A nanobody against a DUF4258 protein

The starting design is a nanobody that lies across the strands of its target, a DUF4258 domain-containing protein from the Parcubacteria group, and reaches a neighbouring helix. All structures and outcomes here come from computation, with nothing measured by experiment.

Target: MSIIFTIHAKKRMIERGISRNDVEKCITNPSRIFVESEKMRYFQKSFSDDTLEVVAETRGRHYIIITAYFL

Starting nanobody: QVQLVESGGGLVQAGGSLRLSCAASGRTSSIPRMGWFRQAPGKERDIVAAINMSGGSTYYADSVKGRFTISRDNAKNTVYLQMNSLKPEDTAVYYCNALIRIGGPGDLGVSWGQGTQVTVSS

Predicted structure:
């Protein structure tokens, strides 16, 4: 699976201090995955004091990153 | 299997306040995270605020920080969004969203509410 960042997602990641590496770690080694549909998944990864949540659409062999934020 | 019921939307003048509620019902073993998304006409749906139901940690979009407060009532599986100092740019349909655990480790899902309209007039 490759990871694709939309312009919208990149803008939000900059605003929120989230690196591509943070998202890649979350997608490749998540703590939990919540399934909305065949195409929509919410990945969570616990870091020391916070949790990164990444919303992604699956498209073929790609994850399209919709948004991300720390809880 | 899990229903989210939103309430509290409406029409308010700029500078006013509204309080949204979202109650989760149905079969679930836990609800790890609840939150609010909004979608204005011609814009993408995006997160407004979210709360981790176990630890209480929160996220707020920059556009609402200091004006909106998310809170929880775990006994009722309910979250609230207190919206103060409302601006016309807050006008949107507000959707409740929950990450849910129904049973075993592989039973992790997502539920959405129907949406509630918030309209802020100038």
């Amino acid at each position: 699976m490759s990871i694709i960042f939309t312009i919208h997602a990149k803008k939000r990641m900059i605003e929120r201090g989230i690196s591509r590496n943070d998202v890649e770690k979350c997608i490749t080694n998540p703590s939990r995955i919540f399934v909305e549909s065949e195409k929509m998944r919410y990945f969570q990864k616990s870091f020391s004091d916070d949790t990164l949540e990444v919303v992604a659409e699956t498209r073929g062999r790609h994850y399209i990153i919709i948004t991300a934020y720390f809880l | 299997q899990v229903q989210l019921v939103e309430s509290g939307g409406g029409l308010v003048q700029a500078g006013g306040s509204l309080r949204l509620s979202c109650a989760a019902s149905g079969r679930t073993s836990s609800i790890p995270r609840m939150g609010w998304f909004r979608q204005a006409p011609g814009k993408e749906r995006d997160i407004v605020a979210a709360i981790n139901m176990s630890g209480g940690s929160t996220y707020y979009a920059d556009s609402v920080k200091g004006r909106f407060t998310i809170s929880r009532d775990n006994a009722k599986n309910t979250v609230y969004l207190q919206m103060n100092s409302l601006k016309p740019e807050d006008t949107a349909v507000y959707y409740c969203n929950a990450l849910i655990r129904i049973g075993g480790p592989g039973d992790l899902g997502v539920s959405w509410g129907q949406g509630t309209q918030v309209t802020v007039s100038s």

Numbering is sequential along each chain, not by an antibody scheme. The binder's CDR3 pairs backbone to backbone with target Val35 and, with CDR1, covers target Phe34. CDR1 also forms a salt bridge to target Glu53, while CDR2 and the framework meet target Tyr69 and Arg16. Every change is made in the binder, and each mutant is compared with the parent sequence, the best design so far.

Is tyrosine 59 to arginine harmful or helpful to the complex? This CDR2 tyrosine hydrogen-bonds to target Arg16 and rests against it, Tyr69 and Leu71.

Prediction: Very harmful. No reliable binding pose emerges, perhaps because a positive charge replaces a ring beside the target's own arginine.

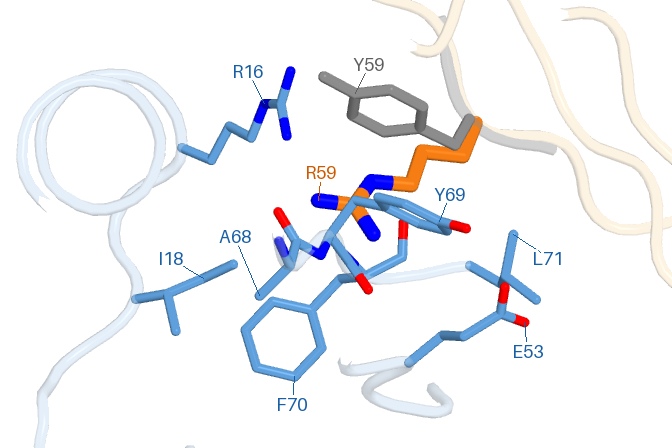
Tyrosine 59 (gray) to arginine (orange), overlaid on the parent's pose, with target Arg16, Tyr69 and Leu71 in blue. In every panel, a dashed line is a polar contact in that particular model; the description keeps to bonds found in a majority of the models.

What is the expected outcome of threonine 58 to methionine with leucine 99 to tyrosine? Thr58 in CDR2 grazes target Phe70 and Leu71; Leu99 in CDR3 sits against target Phe34 and Tyr42.

Prediction: Probably much diminished binding. The complex cannot be modelled with confidence. Tyrosine may crowd the target's rings, though methionine could share the blame.

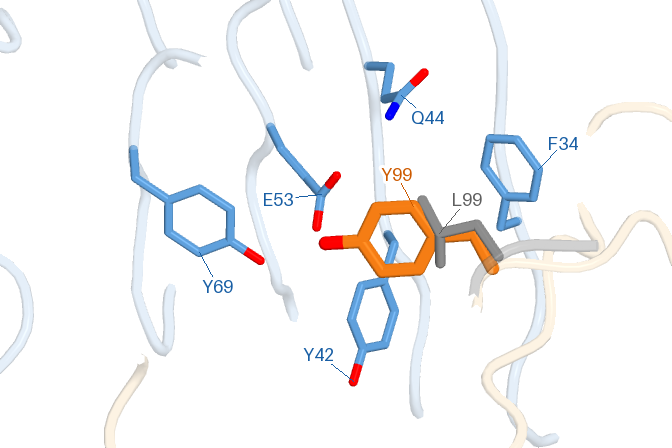
Leucine 99 to tyrosine, overlaid on the parent's pose, with target Phe34 and Tyr42.

Up, down or flat: binding after serine 57 to asparagine and glycine 109 to arginine? Ser57 in CDR2 only brushes target Leu71, as Gly109 in CDR3 does target Phe34 and Val35.

Prediction: Up, and this mutant becomes the parent. Asn57 hydrogen-bonds to the backbone of target Asp49, while Arg109 remains peripheral. The amide's longer reach is a plausible explanation, but neither change is tested alone.

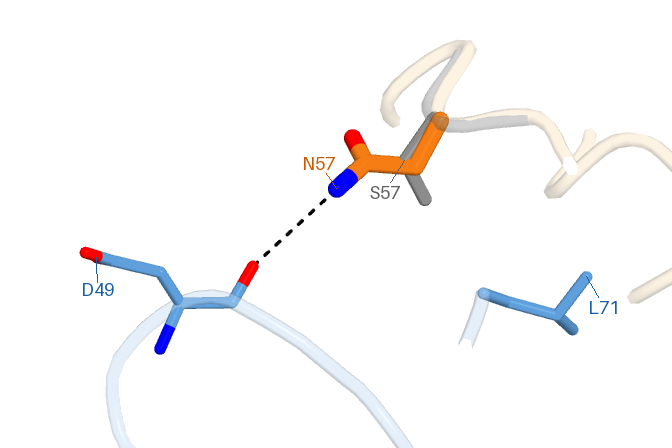
Serine 57 to asparagine, with target Asp49 and Leu71.

Do arginine 33 to proline and arginine 109 to asparagine make a weaker or stronger partner? Arg33 supplies CDR1's salt bridge to target Glu53 and leans on Leu71; Arg109 skims target Phe34 and Val35.

Prediction: Far weaker, it appears, with no convincing pose. Proline cannot form the salt bridge and restricts the backbone, making it the likelier culprit.

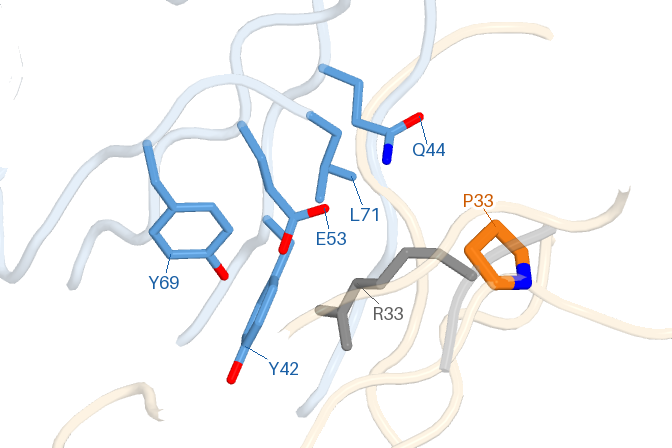
Arginine 33 to proline, overlaid on the parent's pose, with target Glu53 and Leu71.

Do proline 32 to arginine and leucine 99 to valine affect binding? The CDR1 proline lies against target Arg32 and Phe34, the leucine against target Phe34 and Tyr42.

Prediction: They seem to: binding weakens greatly, and the nanobody's placement becomes uncertain. The new arginine may repel target Arg32, and valine may be too short to fill leucine's space.

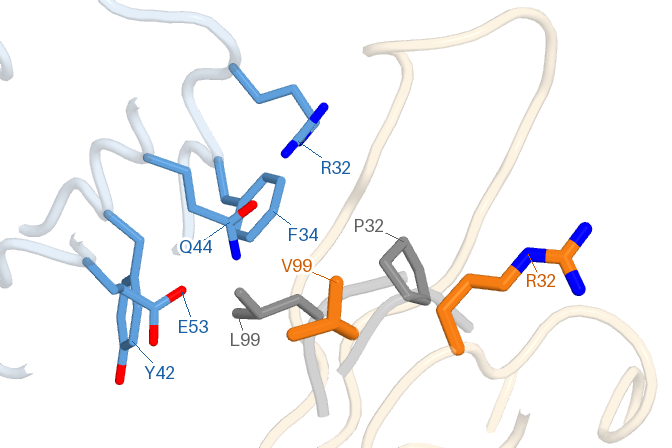
Proline 32 to arginine and leucine 99 to valine, with target Arg32, Phe34 and Tyr42.

What do asparagine 57 to lysine and valine 110 to tryptophan do to predicted affinity? Asn57 bonds to target Asp49's backbone. Val110 in CDR3 nestles among target Phe34, Val35, Glu36 and Tyr42, sharing a backbone hydrogen bond with Val35.

Prediction: They lower it sharply, leaving no dependable pose. Tryptophan is probably too bulky where the backbones meet, and losing the asparagine may also matter.

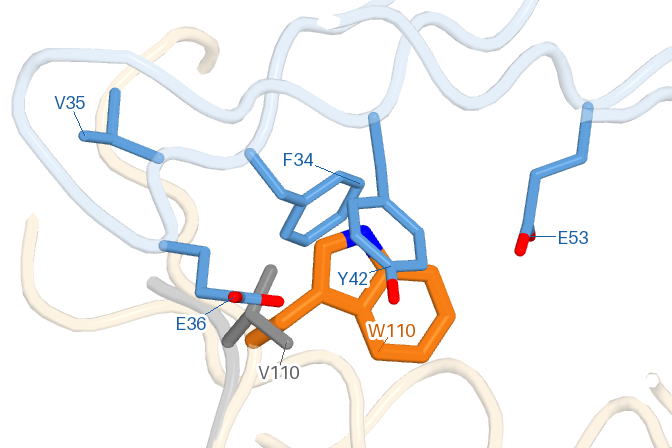
Valine 110 to tryptophan, overlaid on the parent's pose, with target Phe34, Val35, Glu36 and Tyr42.

Is tyrosine 59 to arginine harmful or helpful alongside leucine 108 to isoleucine? Tyr59 touches target Arg16 and Tyr69, hydrogen-bonding to the former. Leu108 in CDR3 covers target Arg32, Ile33 and Phe34 and pairs with Val35's backbone.

Prediction: Very harmful; again no trustworthy complex forms. Arg59 did this alone earlier, so we learn little about isoleucine.

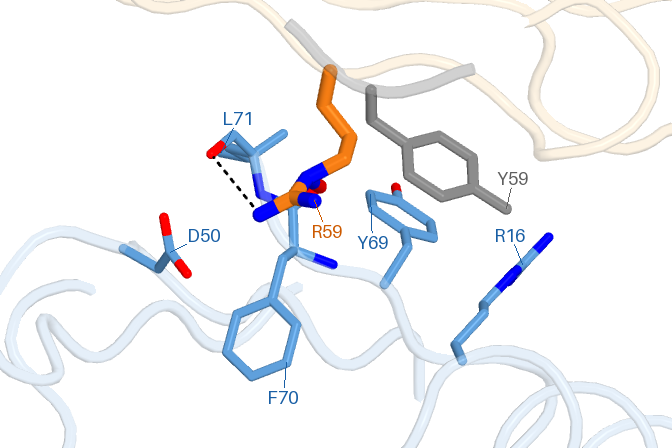
Tyrosine 59 to arginine, with target Arg16 and Tyr69.

What is the expected outcome of arginine 33 to lysine alone? The arginine pairs with target Glu53 and contacts Leu71.

Prediction: Probably much diminished binding, with no settled pose. Lysine keeps the charge, so the site seems to need arginine's longer reach or its flat group of hydrogen-bond donors.

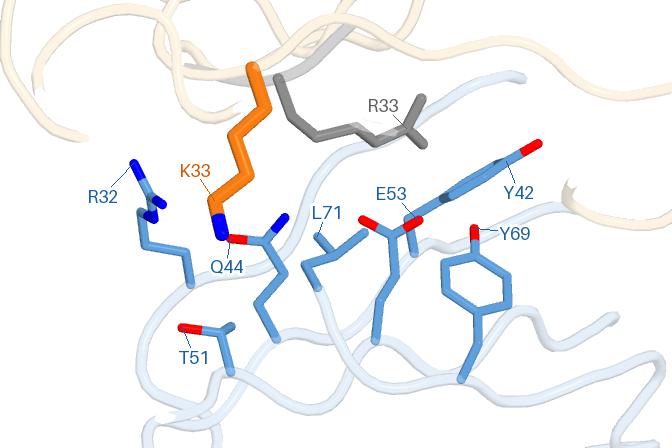
Arginine 33 to lysine, with target Glu53 and Leu71.

Up, down or flat: binding after isoleucine 100 to glycine? This CDR3 residue makes only glancing contact with target Phe34.

Prediction: Down. Glycine makes the same faint contact, so the contacts do not explain the loss. Added flexibility next to binder Leu99 is one possibility.

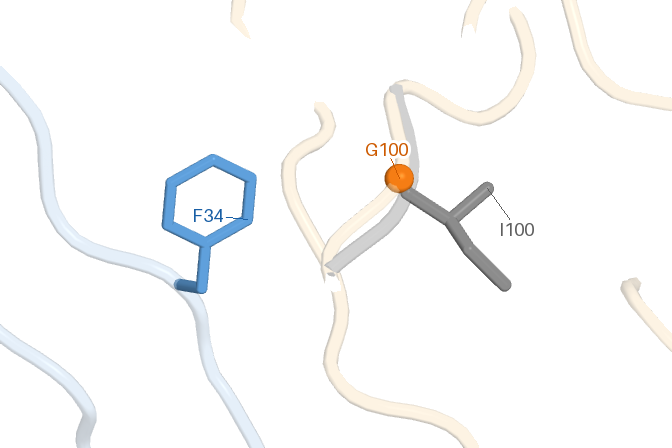
Isoleucine 100 to glycine, with target Phe34.

Do proline 32 to aspartate and leucine 99 to isoleucine make a weaker or stronger partner? Both original residues touch target Phe34; the proline also meets target Arg32, and the leucine target Tyr42.

Prediction: Far weaker, it appears. No credible pose is found, although aspartate could complement target Arg32. Shape may matter more than charge here, but either change could be responsible.

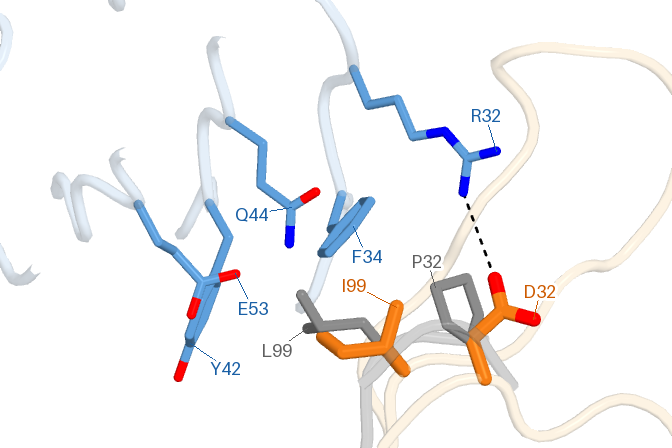
Proline 32 to aspartate and leucine 99 to isoleucine, with target Arg32, Phe34 and Tyr42.

Does arginine 101 to aspartate affect binding? This CDR3 arginine lay near target Arg32 in the starting design but has no lasting target contact in the parent.

Prediction: It seems to: binding improves, and we have a new parent. Asp101 has no stable contact either. Elsewhere, binder Leu99 gains contact with target Gln44, and binder Asp46 loses its salt bridge to target Arg16. Relief of repulsion from target Arg32 may explain the gain.

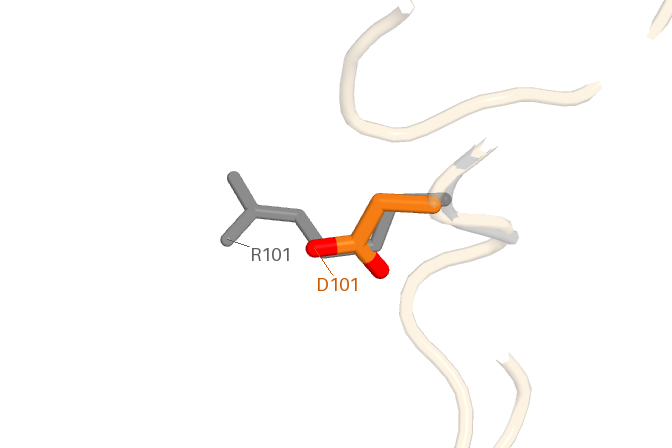
Arginine 101 to aspartate, with no target residue near enough to draw.

What do tyrosine 59 to leucine and leucine 108 to isoleucine do to predicted affinity? Tyr59 engages target Arg16 and Tyr69; Leu108 spans target Arg32, Ile33 and Phe34 and bonds to Val35.

Prediction: They lower it greatly. Leu59 retains only target Tyr69, while Ile108 retains Phe34 and the Val35 backbone bond. Binder Asp101 gains a salt bridge to target Arg32, which apparently cannot offset the thinner packing at both sites.

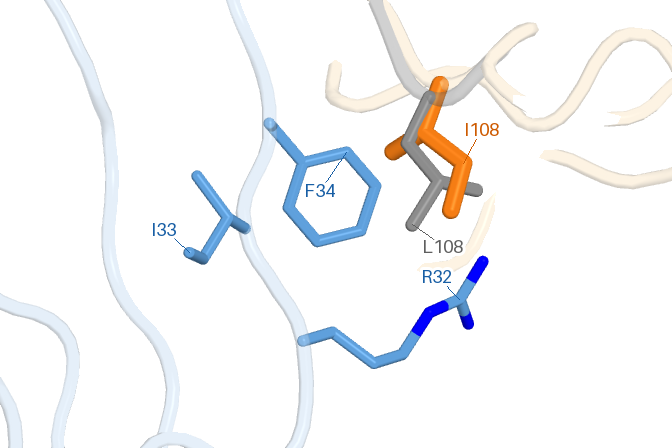
Leucine 108 to isoleucine, with target Arg32, Ile33 and Phe34.

Is leucine 99 to tryptophan with valine 110 to leucine harmful or helpful? Both positions press on target Phe34 and Tyr42. Leu99 also reaches target Gln44, and Val110 target Val35 and Glu36.

Prediction: Very harmful, with no well-defined pose. Two larger side chains probably overfill the same patch.

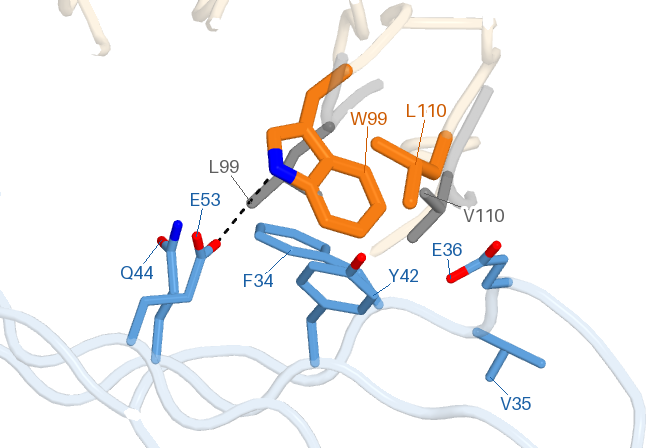
Leucine 99 to tryptophan and valine 110 to leucine, with target Phe34, Tyr42 and Gln44.

What is the expected outcome of proline 32 to glycine? The proline's ring rests on target Arg32 and Phe34.

Prediction: Probably much diminished binding. Glycine holds no consistent contact. Binder Asn57 and Leu99 lose target Leu71 and Gln44 respectively, while framework Glu44 and Asp46 pick up target His8. This suggests the nanobody shifts without proline's packing and rigidity.

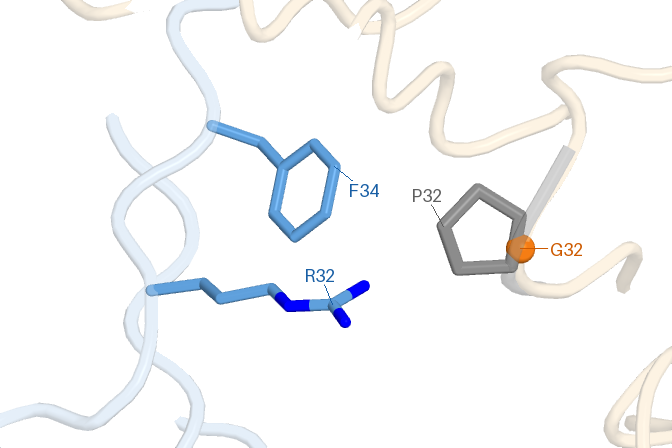
Proline 32 to glycine, with target Arg32 and Phe34.

Up, down or flat: binding after tyrosine 59 to histidine and leucine 108 to phenylalanine? Tyr59 hydrogen-bonds to target Arg16 and lies against it and Tyr69; Leu108 contacts target Arg32, Ile33 and Phe34 and pairs with Val35.

Prediction: Up, and both changes enter the parent. His59 keeps both packing partners without the hydrogen bond. Phe108 gives up target Ile33 but keeps the rest. Flat rings may suit these arginine and aromatic surfaces, though neither change can be credited separately.

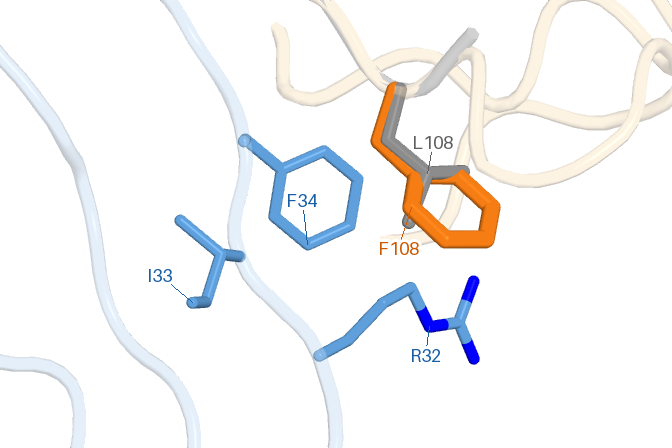
Leucine 108 to phenylalanine, with target Arg32, Ile33 and Phe34.

In this parent, do leucine 99 to tryptophan and valine 110 to leucine make a weaker or stronger partner? Leu99 and Val110 still share target Phe34 and Tyr42.

Prediction: Far weaker, it appears, once more without a reliable pose. The new rings elsewhere seem to do nothing to relieve the likely crowding.

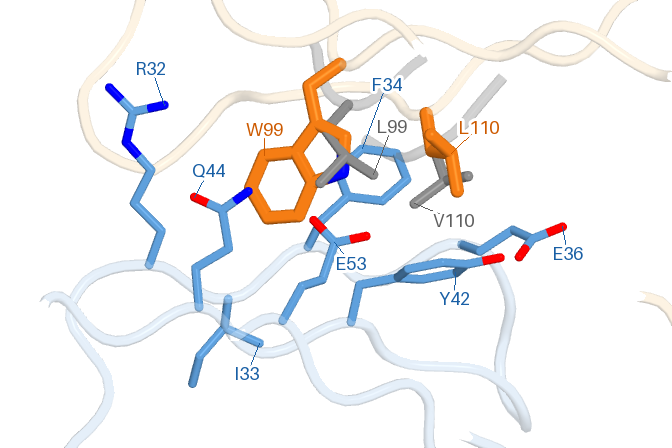
Leucine 99 to tryptophan and valine 110 to leucine, with target Phe34, Glu36 and Tyr42.

Does leucine 99 to isoleucine alone affect binding? Leucine contacts target Phe34, Tyr42 and Gln44.

Prediction: It seems to: binding weakens greatly. Isoleucine keeps only target Phe34. Binder Pro32 loses that ring, and binder Phe108 loses its backbone bond to target Val35. With size unchanged, branching closer to the backbone probably spoils the fit.

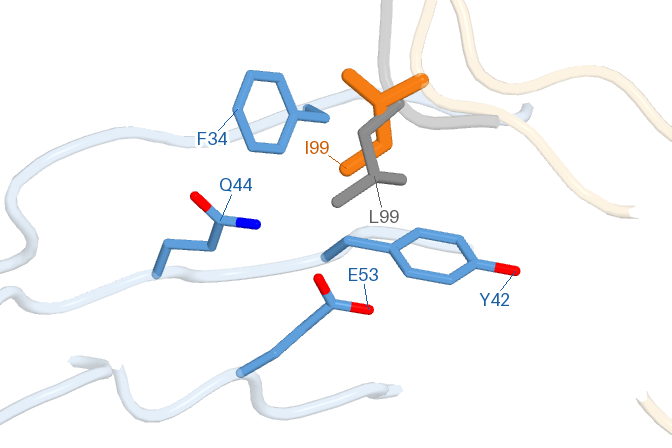
Leucine 99 to isoleucine, with target Phe34, Tyr42 and Gln44.

What does phenylalanine 108 to glutamate do to predicted affinity? The ring lies against target Arg32 and Phe34, and its backbone bonds to target Val35.

Prediction: It lowers it. Glu108 keeps the Phe34 contact and backbone bond, and both it and binder Asp101 form salt bridges with target Arg32. These ion pairs are apparently worth less than the ring's nonpolar packing.

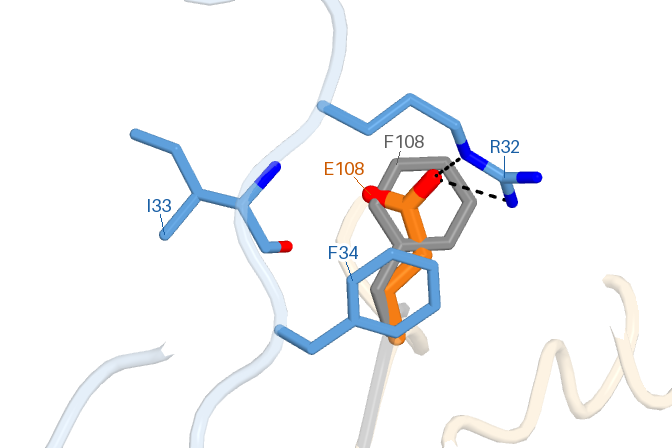
Phenylalanine 108 to glutamate, with target Arg32, Ile33 and Phe34.

The best design therefore carries Asn57, His59, Asp101, Phe108 and Arg109. It has a confidently modelled interface and is predicted to bind far better than the start.

Final nanobody: QVQLVESGGGLVQAGGSLRLSCAASGRTSSIPRMGWFRQAPGKERDIVAAINMSGGNTHYADSVKGRFTISRDNAKNTVYLQMNSLKPEDTAVYYCNALIDIGGPGDFRVSWGQGTQVTVSS

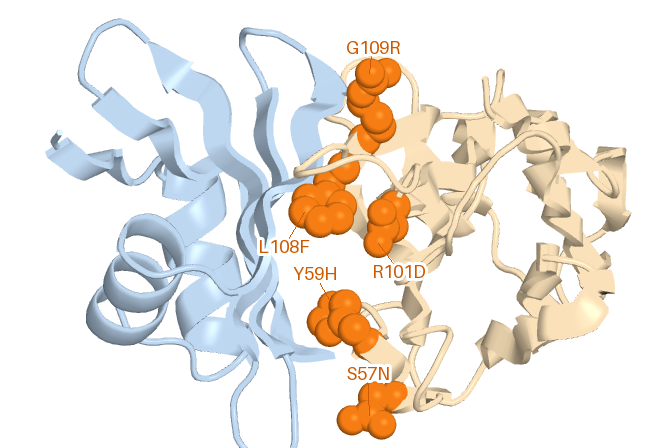
The final complex, with the target pale blue, the binder pale orange and side chains that differ from the start as orange spheres.

What, then, does this target want? The predictions favor close-fitting nonpolar side chains around its Phe34 and Tyr42: proline at binder position 32, leucine at 99, a compact valine at 110 and a large hydrophobic residue such as phenylalanine at 108, with the last two paired to target Val35's backbone. They favor arginine specifically at 33, facing target Glu53. On the evidence of paired changes, they also favor a ring at 59 against target Arg16 and Tyr69, and asparagine at 57 by target Asp49. Aspartate is preferred to arginine at 101.

They argue against arginine at 59, glycine at 32 or 100, extra bulk around 99 and 110, and trading the ring at 108 for a salt bridge. Even lysine for Arg33 or isoleucine for Leu99, conservative as each looks, carries a large predicted cost.